The target is an archaeal helix-turn-helix type 11 domain-containing protein, or possibly one domain of it.

Target sequence: MYILNEAETVAVLKIIENANEPLETKEIEILAKRITRTKILYRLNNLRAEGLIQGKHVGSGKGTWIWWKPTSVQNK

Starting nanobody, numbered sequentially along the chain: QVQLAETGGGLVQPGGARTLSCAASESISIFQIMGWYRQAPGKPRELVAEIESDGDTDYGDSLKGRFTISRDNAANTVNLQMNNLAPEDTALYYCNAFWDNEETERSYWGQGTQVTVSS

Structure prediction before any mutation:
């Protein structure tokens, strides 16, 4: 996806691109201090829908979401 | 399962106006954000407008003033008023909606409606 005319989407994508590991939504919130949680989740889900990032709900019960850049290799 | 349906597309003359509507299978009050995006052939999809549940709006670069997003709770639609249309506005226009409900699918997209501005 190239929602490049939207600054929050670019900021969220850059945070994920610069990460050495998958990030939890809260970690992205901390790094993107000027963007609300609701907007961060919206940008993340749009980026995921376009295939620019991946996301997964993990953990039992309420759990959490983690987000990362796709790799060229699938382990499964 | 949430479904979104866009209407209002079609052929329009340069300088013309058009209103797009996005109807949802659920009450639009459940969504934290709804938005309009567009994609022209050979170009990336881009933000046109978005509206939060509290009424706050945002627009893609240089579209504010010509394009207005609004919510119609009685009709259960989110509408995009487009004014002073030009050939560069020719695109497939998509509605989307975001529902923060802890499910695996949180964003929903319509199939799109084509707007064509004659050159």
């Amino acid at each position: 996806m190239y929602i490049l005319n939207e600054a929050e989407t670019v900021a969220v994508l850059k945070i994920i691109e610069n990460a050495n590991e998958p990030l939890e939504t809260k970690e992205i919130e901390i790094l993107a201090k000027r963007i609300t949680r609701t907007k961060i989740l919206y940008r993340l889900n749009n980026l995921r829908a376009e295939g620019l990032i991946q996301g997964k709900h993990v953990g039992s019960g309420k759990g959490t979401w983690i987000w990362w850049k796709p790799t060229s290799v699938q382990n499964k | 399962q949430v479904q979104l349906a866009e209407t209002g597309g079609g052929l329009v003359q340069p300088g013309g106006a058009r209103t797009l509507s996005c109807a949802a299978s659920e009450s639009i009050s459940i969504f934290q954000i709804m938005g309009w995006y567009r994609q022209a052939p050979g170009k990336p999809r881009e933000l046109v407008a978005e509206i939060e549940s509290d009424g706050d709006t945002d627009y893609g670069d240089s579209l504010k003033g010509r394009f207005t997003i609004s919510r119609d709770n009685a009709a259960n639609t989110v509408n995009l008023q487009m004014n002073n249309l030009a050939p560069e506005d020719t695109a497939l226009y998509y509605c989307n909606a975001f529902w923060d409900n802890e499910e695996t699918e949180r964003s929903y997209w319509g199939q799109g409606t084509q707007v064509t501005v004659s050159s």

All structures and binding effects described here are computational predictions, not measurements.

The first variant adds Glu50→Lys, Arg106→Thr and Ser107→Gln to the starting template and is predicted to diminish binding greatly. Binder Glu50, in CDR2, forms salt bridges with target Lys39 and Arg43, whereas the two CDR3 residues only graze the target. The variant has no reliable pose. Repulsion between the new lysine and that basic pair is a plausible cause.

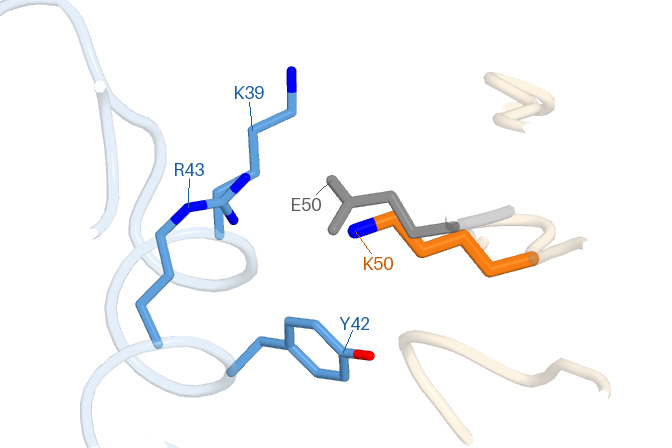
Glu50→Lys beside target Lys39, Tyr42 and Arg43, with the old side chain gray, the new one orange and target residues blue. Dashes in these pictures mark polar contacts in a single prediction; the description keeps to bonds found in a majority of the models.

With Glu52→Tyr, Phe98→Trp and Glu102→Lys, predicted binding falls sharply. In the template, Glu52 of CDR2 pairs with target Lys39, Phe98 of CDR3 rests on target Leu41 and Tyr42, and Glu102 brushes target Lys62. No dependable pose emerges, so lost charge pairing and added bulk cannot be told apart.

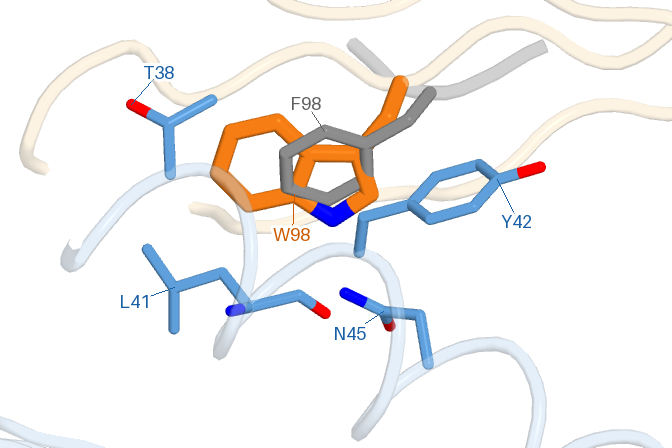
Phe98→Trp with target Thr38, Leu41, Tyr42 and Asn45.

Pairing Glu52→Tyr with Arg106→Lys is also expected to diminish binding severely, leaving placement uncertain. Lysine keeps the charge of binder Arg106, which lightly touches target Leu41, Asn45 and Trp65. Tyrosine cannot reproduce the salt bridge to target Lys39, which makes it the likelier culprit.

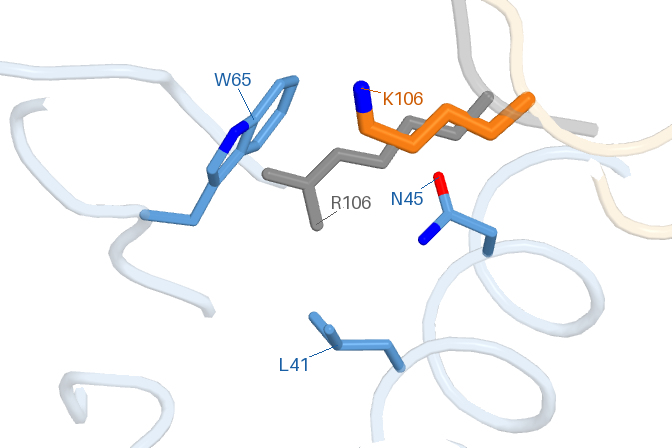
Arg106→Lys with target Leu41, Asn45 and Trp65.

Met34→Tyr with Glu52→Tyr is predicted to diminish binding. Binder position 34, in CDR1, only skims target Tyr42 either way. The new Tyr52 still lies against target Lys39 and hydrogen-bonds to Arg43, but binder positions 50 and 52 both lose their salt bridges to Lys39. The added hydrogen bond apparently does not compensate.

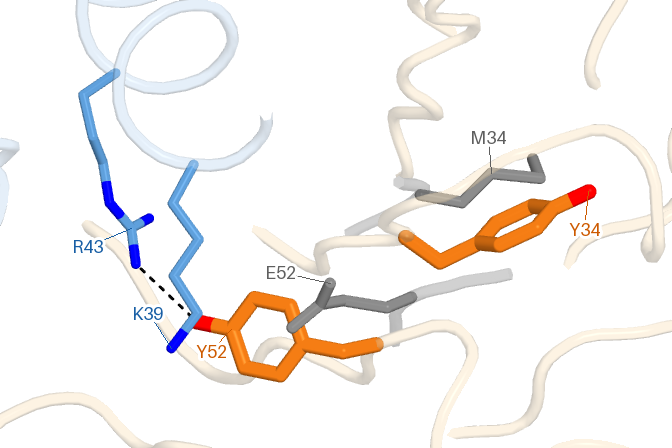
Glu52→Tyr and Met34→Tyr with target Lys39 and Arg43.

Glu105→Ser and Ser107→Val, both in CDR3, are predicted to boost binding, and this variant becomes the template. Binder Glu105 has no stable contact, whereas serine hydrogen-bonds to target Asn45, makes a backbone hydrogen bond with Arg48 and nestles against Trp65. Binder Val107 turns a glancing contact into packing on target Tyr42 and Asn45. A small polar residue and a compact hydrophobic one seem to suit this helix face, though their shares of the gain are unknown.

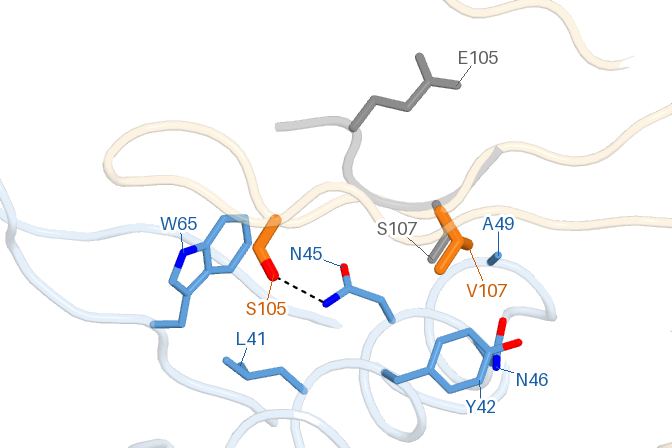
Glu105→Ser and Ser107→Val near target Tyr42, Asn45 and Trp65, with the old binder laid onto the new pose.

A large drop in predicted binding follows Asn96→Ser and Glu102→Thr. Binder Asn96, in CDR3, hydrogen-bonds to target Tyr42 and Asn46 and packs against Tyr42; the shorter serine keeps only the Tyr42 hydrogen bond. Binder Tyr37 also loses its bond to target Asn46, and binder Ser105 its packing on Trp65. Position 102 is marginal before and after, so the disrupted network around target Asn46 is the likelier cause.

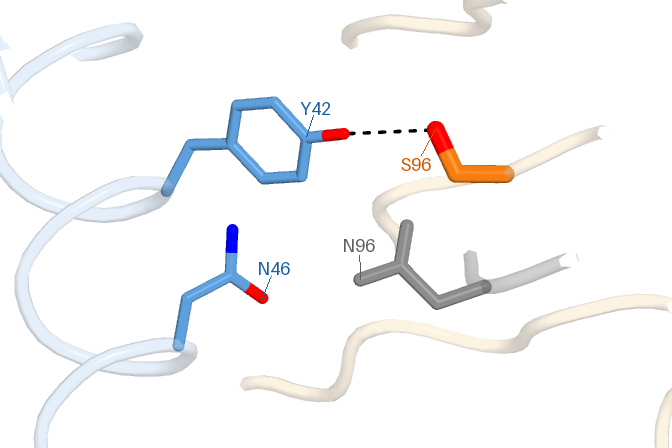
Asn96→Ser with target Tyr42 and Asn46.

Ile33→Gly, Glu50→Gly and Phe98→Asp together are computed to diminish binding drastically, and no credible pose remains. Binder Ile33, in CDR1, covers target Thr38, Lys39 and Tyr42, while binder Phe98 covers Leu41, Tyr42 and Asn45. The variant removes both hydrophobic side chains along with the salt bridges of binder Glu50, and any of these losses could matter.

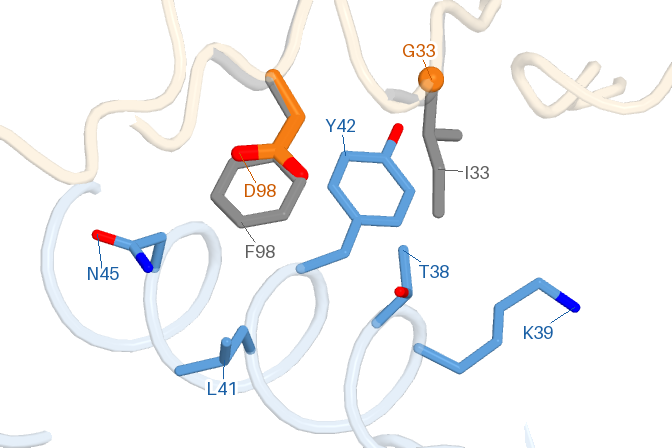
Phe98→Asp and Ile33→Gly near target Thr38, Lys39, Leu41 and Tyr42, with the variant laid onto the template's pose.

For Phe98→Val with Arg106→Ser, the prediction is much weaker binding and no settled pose. Binder Arg106 only grazes target Asn45 and Arg48. Valine is hydrophobic but probably too short to replace the phenyl ring across target Leu41, Tyr42 and Asn45.

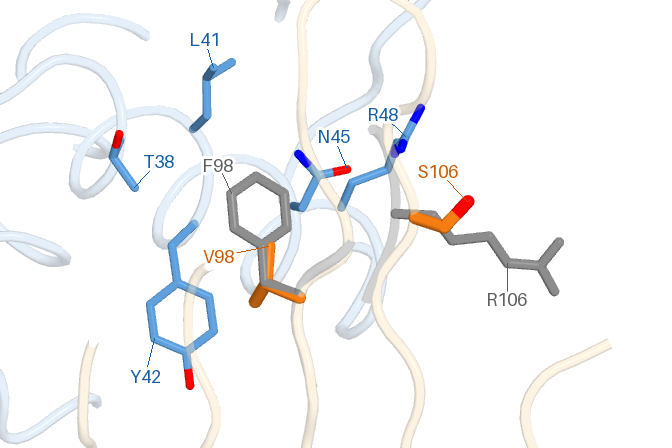
Phe98→Val and Arg106→Ser near target Leu41, Tyr42, Asn45 and Arg48, with the variant laid onto the template's pose.

Ile33→Val plus Val107→Arg is predicted to diminish binding markedly. Both original side chains lie against target Tyr42. One change trims that cover, and the other puts a long cation where a compact hydrophobic group fits. Without a trustworthy pose, neither can be singled out.

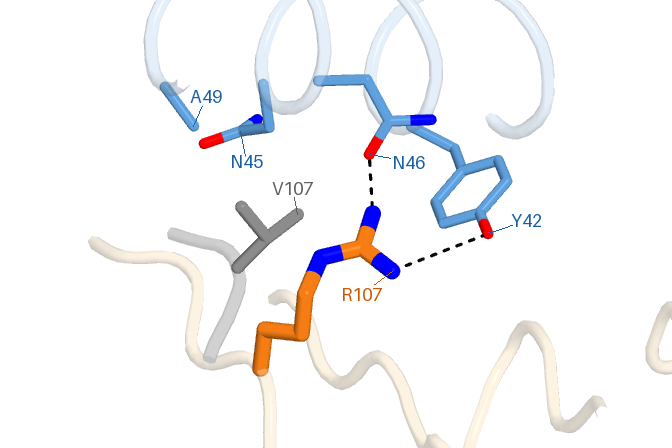
Val107→Arg with target Tyr42, Asn45, Asn46 and Ala49.

Combining Ile33→Phe, Gly35→Ser and Glu50→Asp lowers predicted binding steeply and leaves the pose unresolved. Binder Ile33 and Gly35 both border target Tyr42, so enlarging them may crowd its ring. Aspartate shortens the reach toward target Lys39 and Arg43 but keeps the complementary charge.

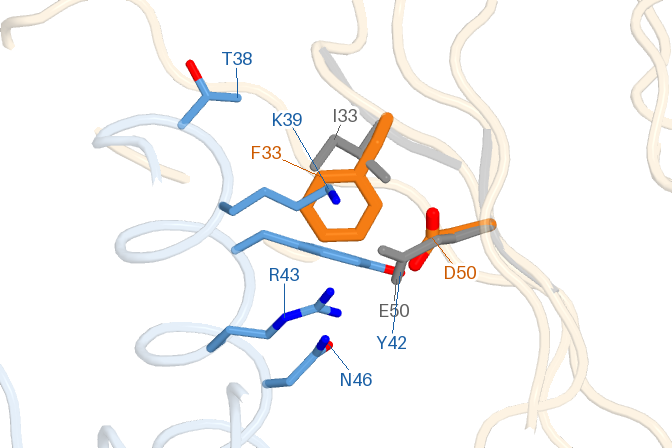
Ile33→Phe and Glu50→Asp near target Lys39, Tyr42 and Arg43, with the variant laid onto the template's pose.

Phe98→Thr, Ser105→Glu and Arg106→Asn are expected to diminish binding heavily. No convincing complex forms. The variant gives up the ring over target Leu41 and Tyr42, and replaces the serine that engages target Asn45, Arg48 and Trp65 with the glutamate that earlier had no lasting contact. Either loss could outweigh the change at lightly engaged binder position 106.

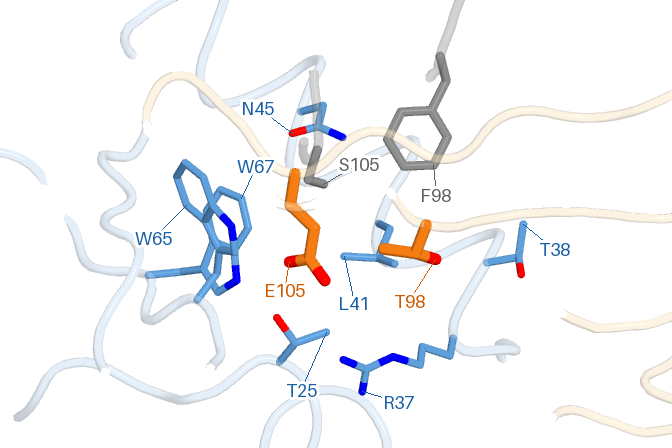
Ser105→Glu and Phe98→Thr with target residues including Thr38, Leu41, Asn45 and Trp65.

Gly35→Leu and Glu50→Arg bring a major decline in modelled binding, with no reliable placement. Leucine adds bulk where binder Gly35 just meets target Tyr42, and arginine puts a positive charge where glutamate pairs with target Lys39 and Arg43. Crowding and repulsion may both contribute.

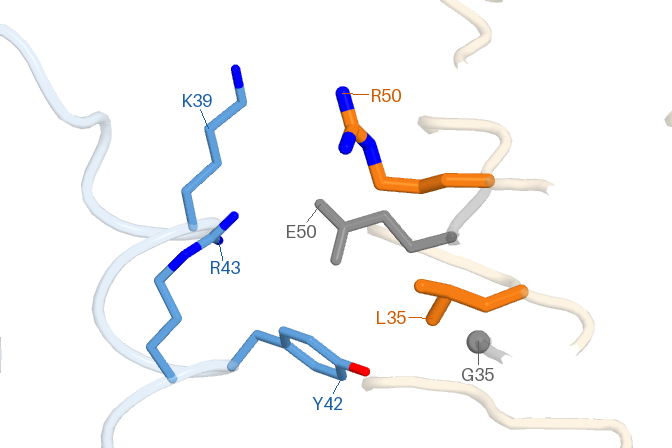
Glu50→Arg and Gly35→Leu with target Lys39, Tyr42 and Arg43.

When Glu50→Arg is paired with Asp100→Ser, binding is again predicted to diminish greatly and the pose stays uncertain. Binder Asp100, in CDR3, hardly reaches target Leu41, so suspicion falls mainly on the charge reversal opposite target Lys39 and Arg43.

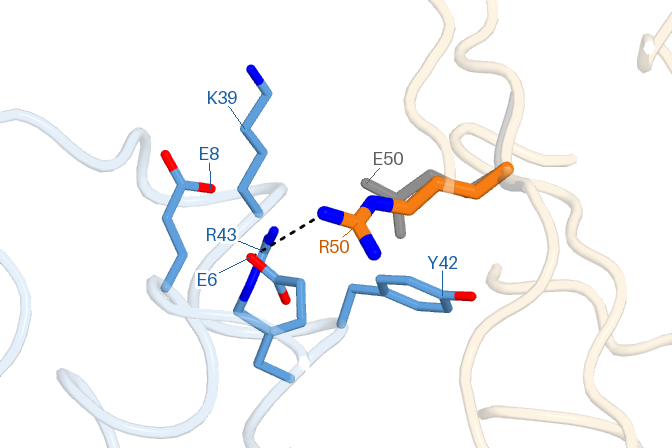
Glu50→Arg with target Glu6, Glu8, Lys39, Tyr42 and Arg43.

The variant with Glu50→Asp, Asn96→Asp and Val107→Tyr is predicted to diminish binding. Binder Asp50 keeps the salt bridges to target Lys39 and Arg43, and binder Tyr107 adds packing and a hydrogen bond at target Asn46. However, binder Asp96 lacks asparagine's bond to Asn46, and binder Ser105 loses its Asn45 hydrogen bond and Trp65 packing. Binder Asp58 now pairs with target Arg43 but also nears the like-charged Glu8. The losses along CDR3 may outweigh the new contacts.

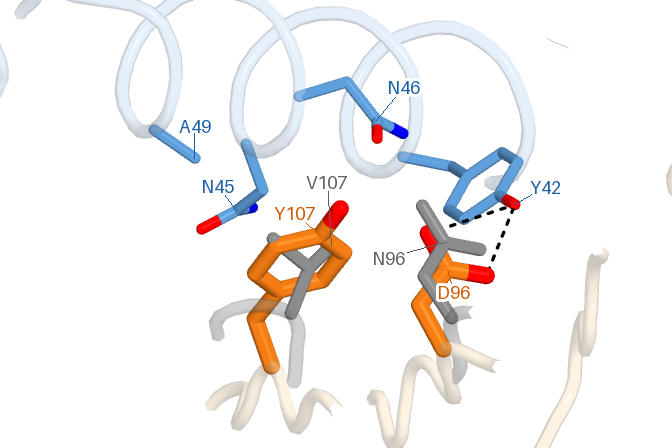
Val107→Tyr and Asn96→Asp with target Tyr42, Asn45, Asn46 and Ala49.

Predicted binding is far weaker with Ile33→Glu, Asp58→Asn and Val107→Arg, and no firm pose is found. Binder Asp58, in CDR2, has no persistent contact in the template. The other two changes put charges in place of hydrophobic groups on target Tyr42, probably a poor trade even with target Lys39 nearby.

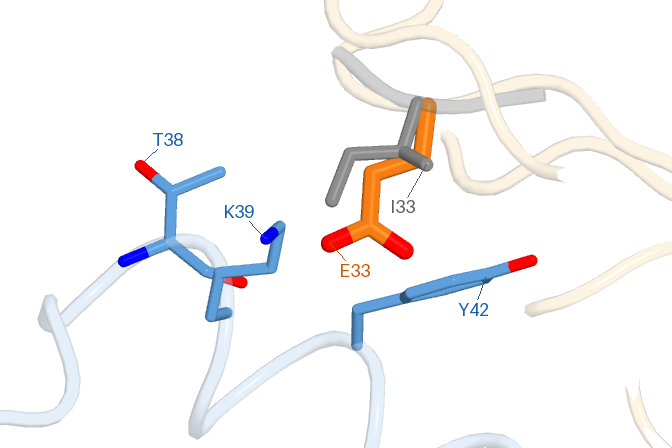
Ile33→Glu near target Thr38, Lys39 and Tyr42, with the variant laid onto the template's pose.

Asp58→Ser with Arg106→Gln is predicted to boost binding, and both changes enter the template. Binder Ser58 gains only a faint contact with target Lys39, and binder Gln106 grazes target Asn45 and Arg48 as arginine does. The contacts do not explain the gain. Removing a positive charge near Arg48 might help, although other neutral replacements at 106 have not rescued their variants.

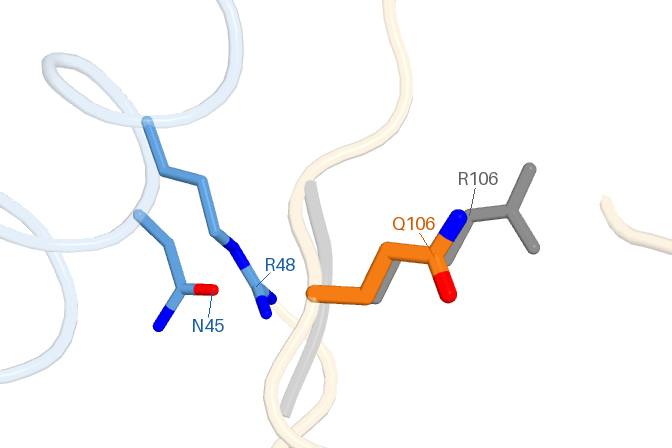
Arg106→Gln with target Asn45 and Arg48.

Asp100→Gln and Glu103→Arg leave predicted binding essentially unchanged, so neither is kept. Binder Gln100 packs more fully against target Leu41. Binder Arg103 hydrogen-bonds to the backbone of target Gly61, where glutamate has no steady partner. These extra CDR3 contacts bring no evident net benefit.

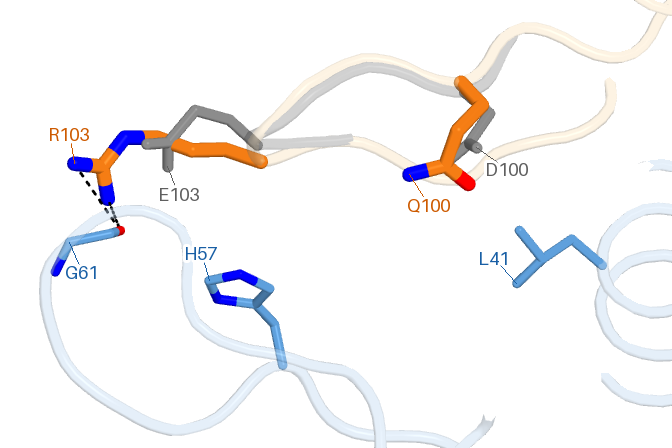
Glu103→Arg and Asp100→Gln with target Leu41, His57 and Gly61.

Glu52→Trp with Gln106→Ala is computed to diminish binding substantially. Tryptophan still rests on target Lys39, but binder positions 50 and 52 both lose their salt bridges to it. Binder Ala106 no longer reaches target Arg48, and binder Phe98 and Ser105 lose packing and a hydrogen bond, respectively, at target Asn45. New contacts with target Ile3 and Thr38 apparently cannot offset this loosening.

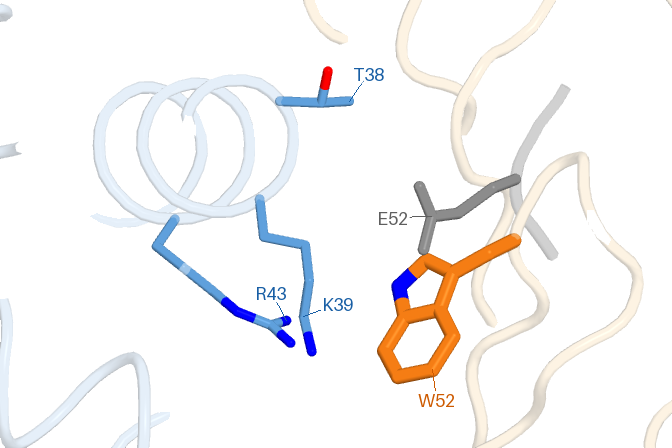
Glu52→Trp with target Thr38, Lys39 and Arg43.

Gln32→Glu, Trp99→Phe and Glu103→Arg are predicted to boost binding, giving a new template. Binder position 32, in CDR1, loosens its contact with target Thr38, and position 99 has no steady contact either way. Binder Arg103 brushes target His57, Gly61 and Trp65. Binder Glu50 gains packing on target Tyr42 but loses its Lys39 salt bridge, so that bridge appears dispensable here. These contacts offer no clear explanation, and Arg103 has already appeared in a neutral variant.

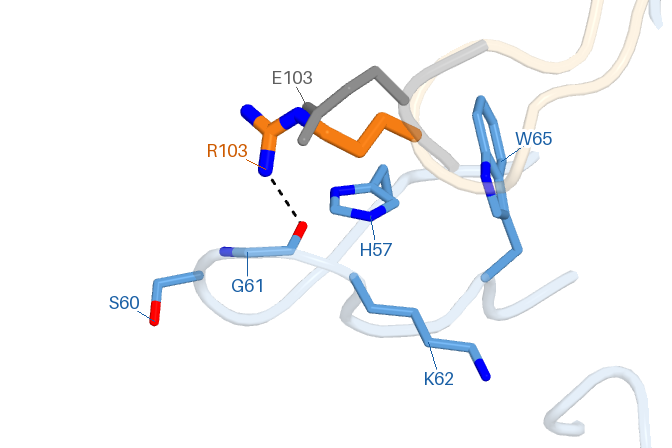
Glu103→Arg with target His57, Ser60, Gly61, Lys62 and Trp65.

This template is the best design overall, with a confidently modelled interface and predicted binding far stronger than at the start. It carries Gln32→Glu, Asp58→Ser, Trp99→Phe, Glu103→Arg, Glu105→Ser, Arg106→Gln and Ser107→Val.

Final sequence: QVQLAETGGGLVQPGGARTLSCAASESISIFEIMGWYRQAPGKPRELVAEIESDGDTSYGDSLKGRFTISRDNAANTVNLQMNNLAPEDTALYYCNAFFDNERTSQVYWGQGTQVTVSS

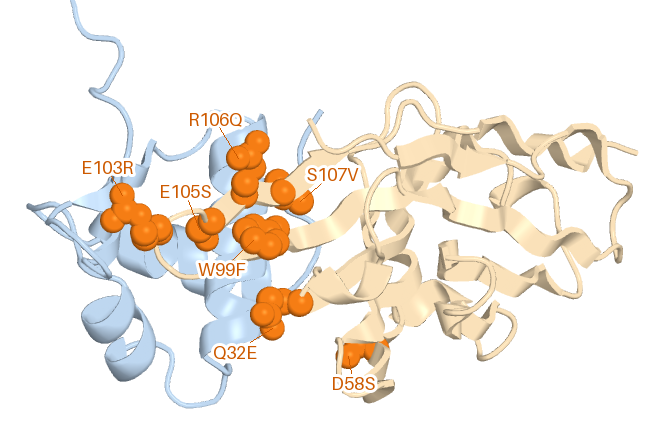
The whole final complex, with the target pale blue, the binder pale orange and side chains that differ from the start as orange spheres.

The predictions favor a binder that surrounds Tyr42 on the target helix running from Thr38 to Glu50. Binder Ile33 and Phe98 supply branched aliphatic and aromatic packing there, and binder Tyr37 and Asn96 supply hydrogen bonds, with Asn96 also reaching target Asn46. Binder position 50 suits an acid facing target Arg43. Further along CDR3, the favored combination is a small polar Ser105, a neutral Gln106 and a compact hydrophobic Val107 around target Asn45, with binder Glu102 pairing with target Lys62. In the framework, Pro44, Arg45, Leu47 and Trp109 meet the target's N-terminal loop, and Arg45 also pairs with target Glu50.

Because changes come in groups, the cautions are inferences. The predictions disfavor a positive charge at binder position 50, aromatics at 52, larger residues at 35, arginine at 107, and the tested replacements of Ile33, Asn96 and Phe98. They also disfavor new contacts that come at the cost of the binder's hydrogen bonds to target Asn45 and Asn46.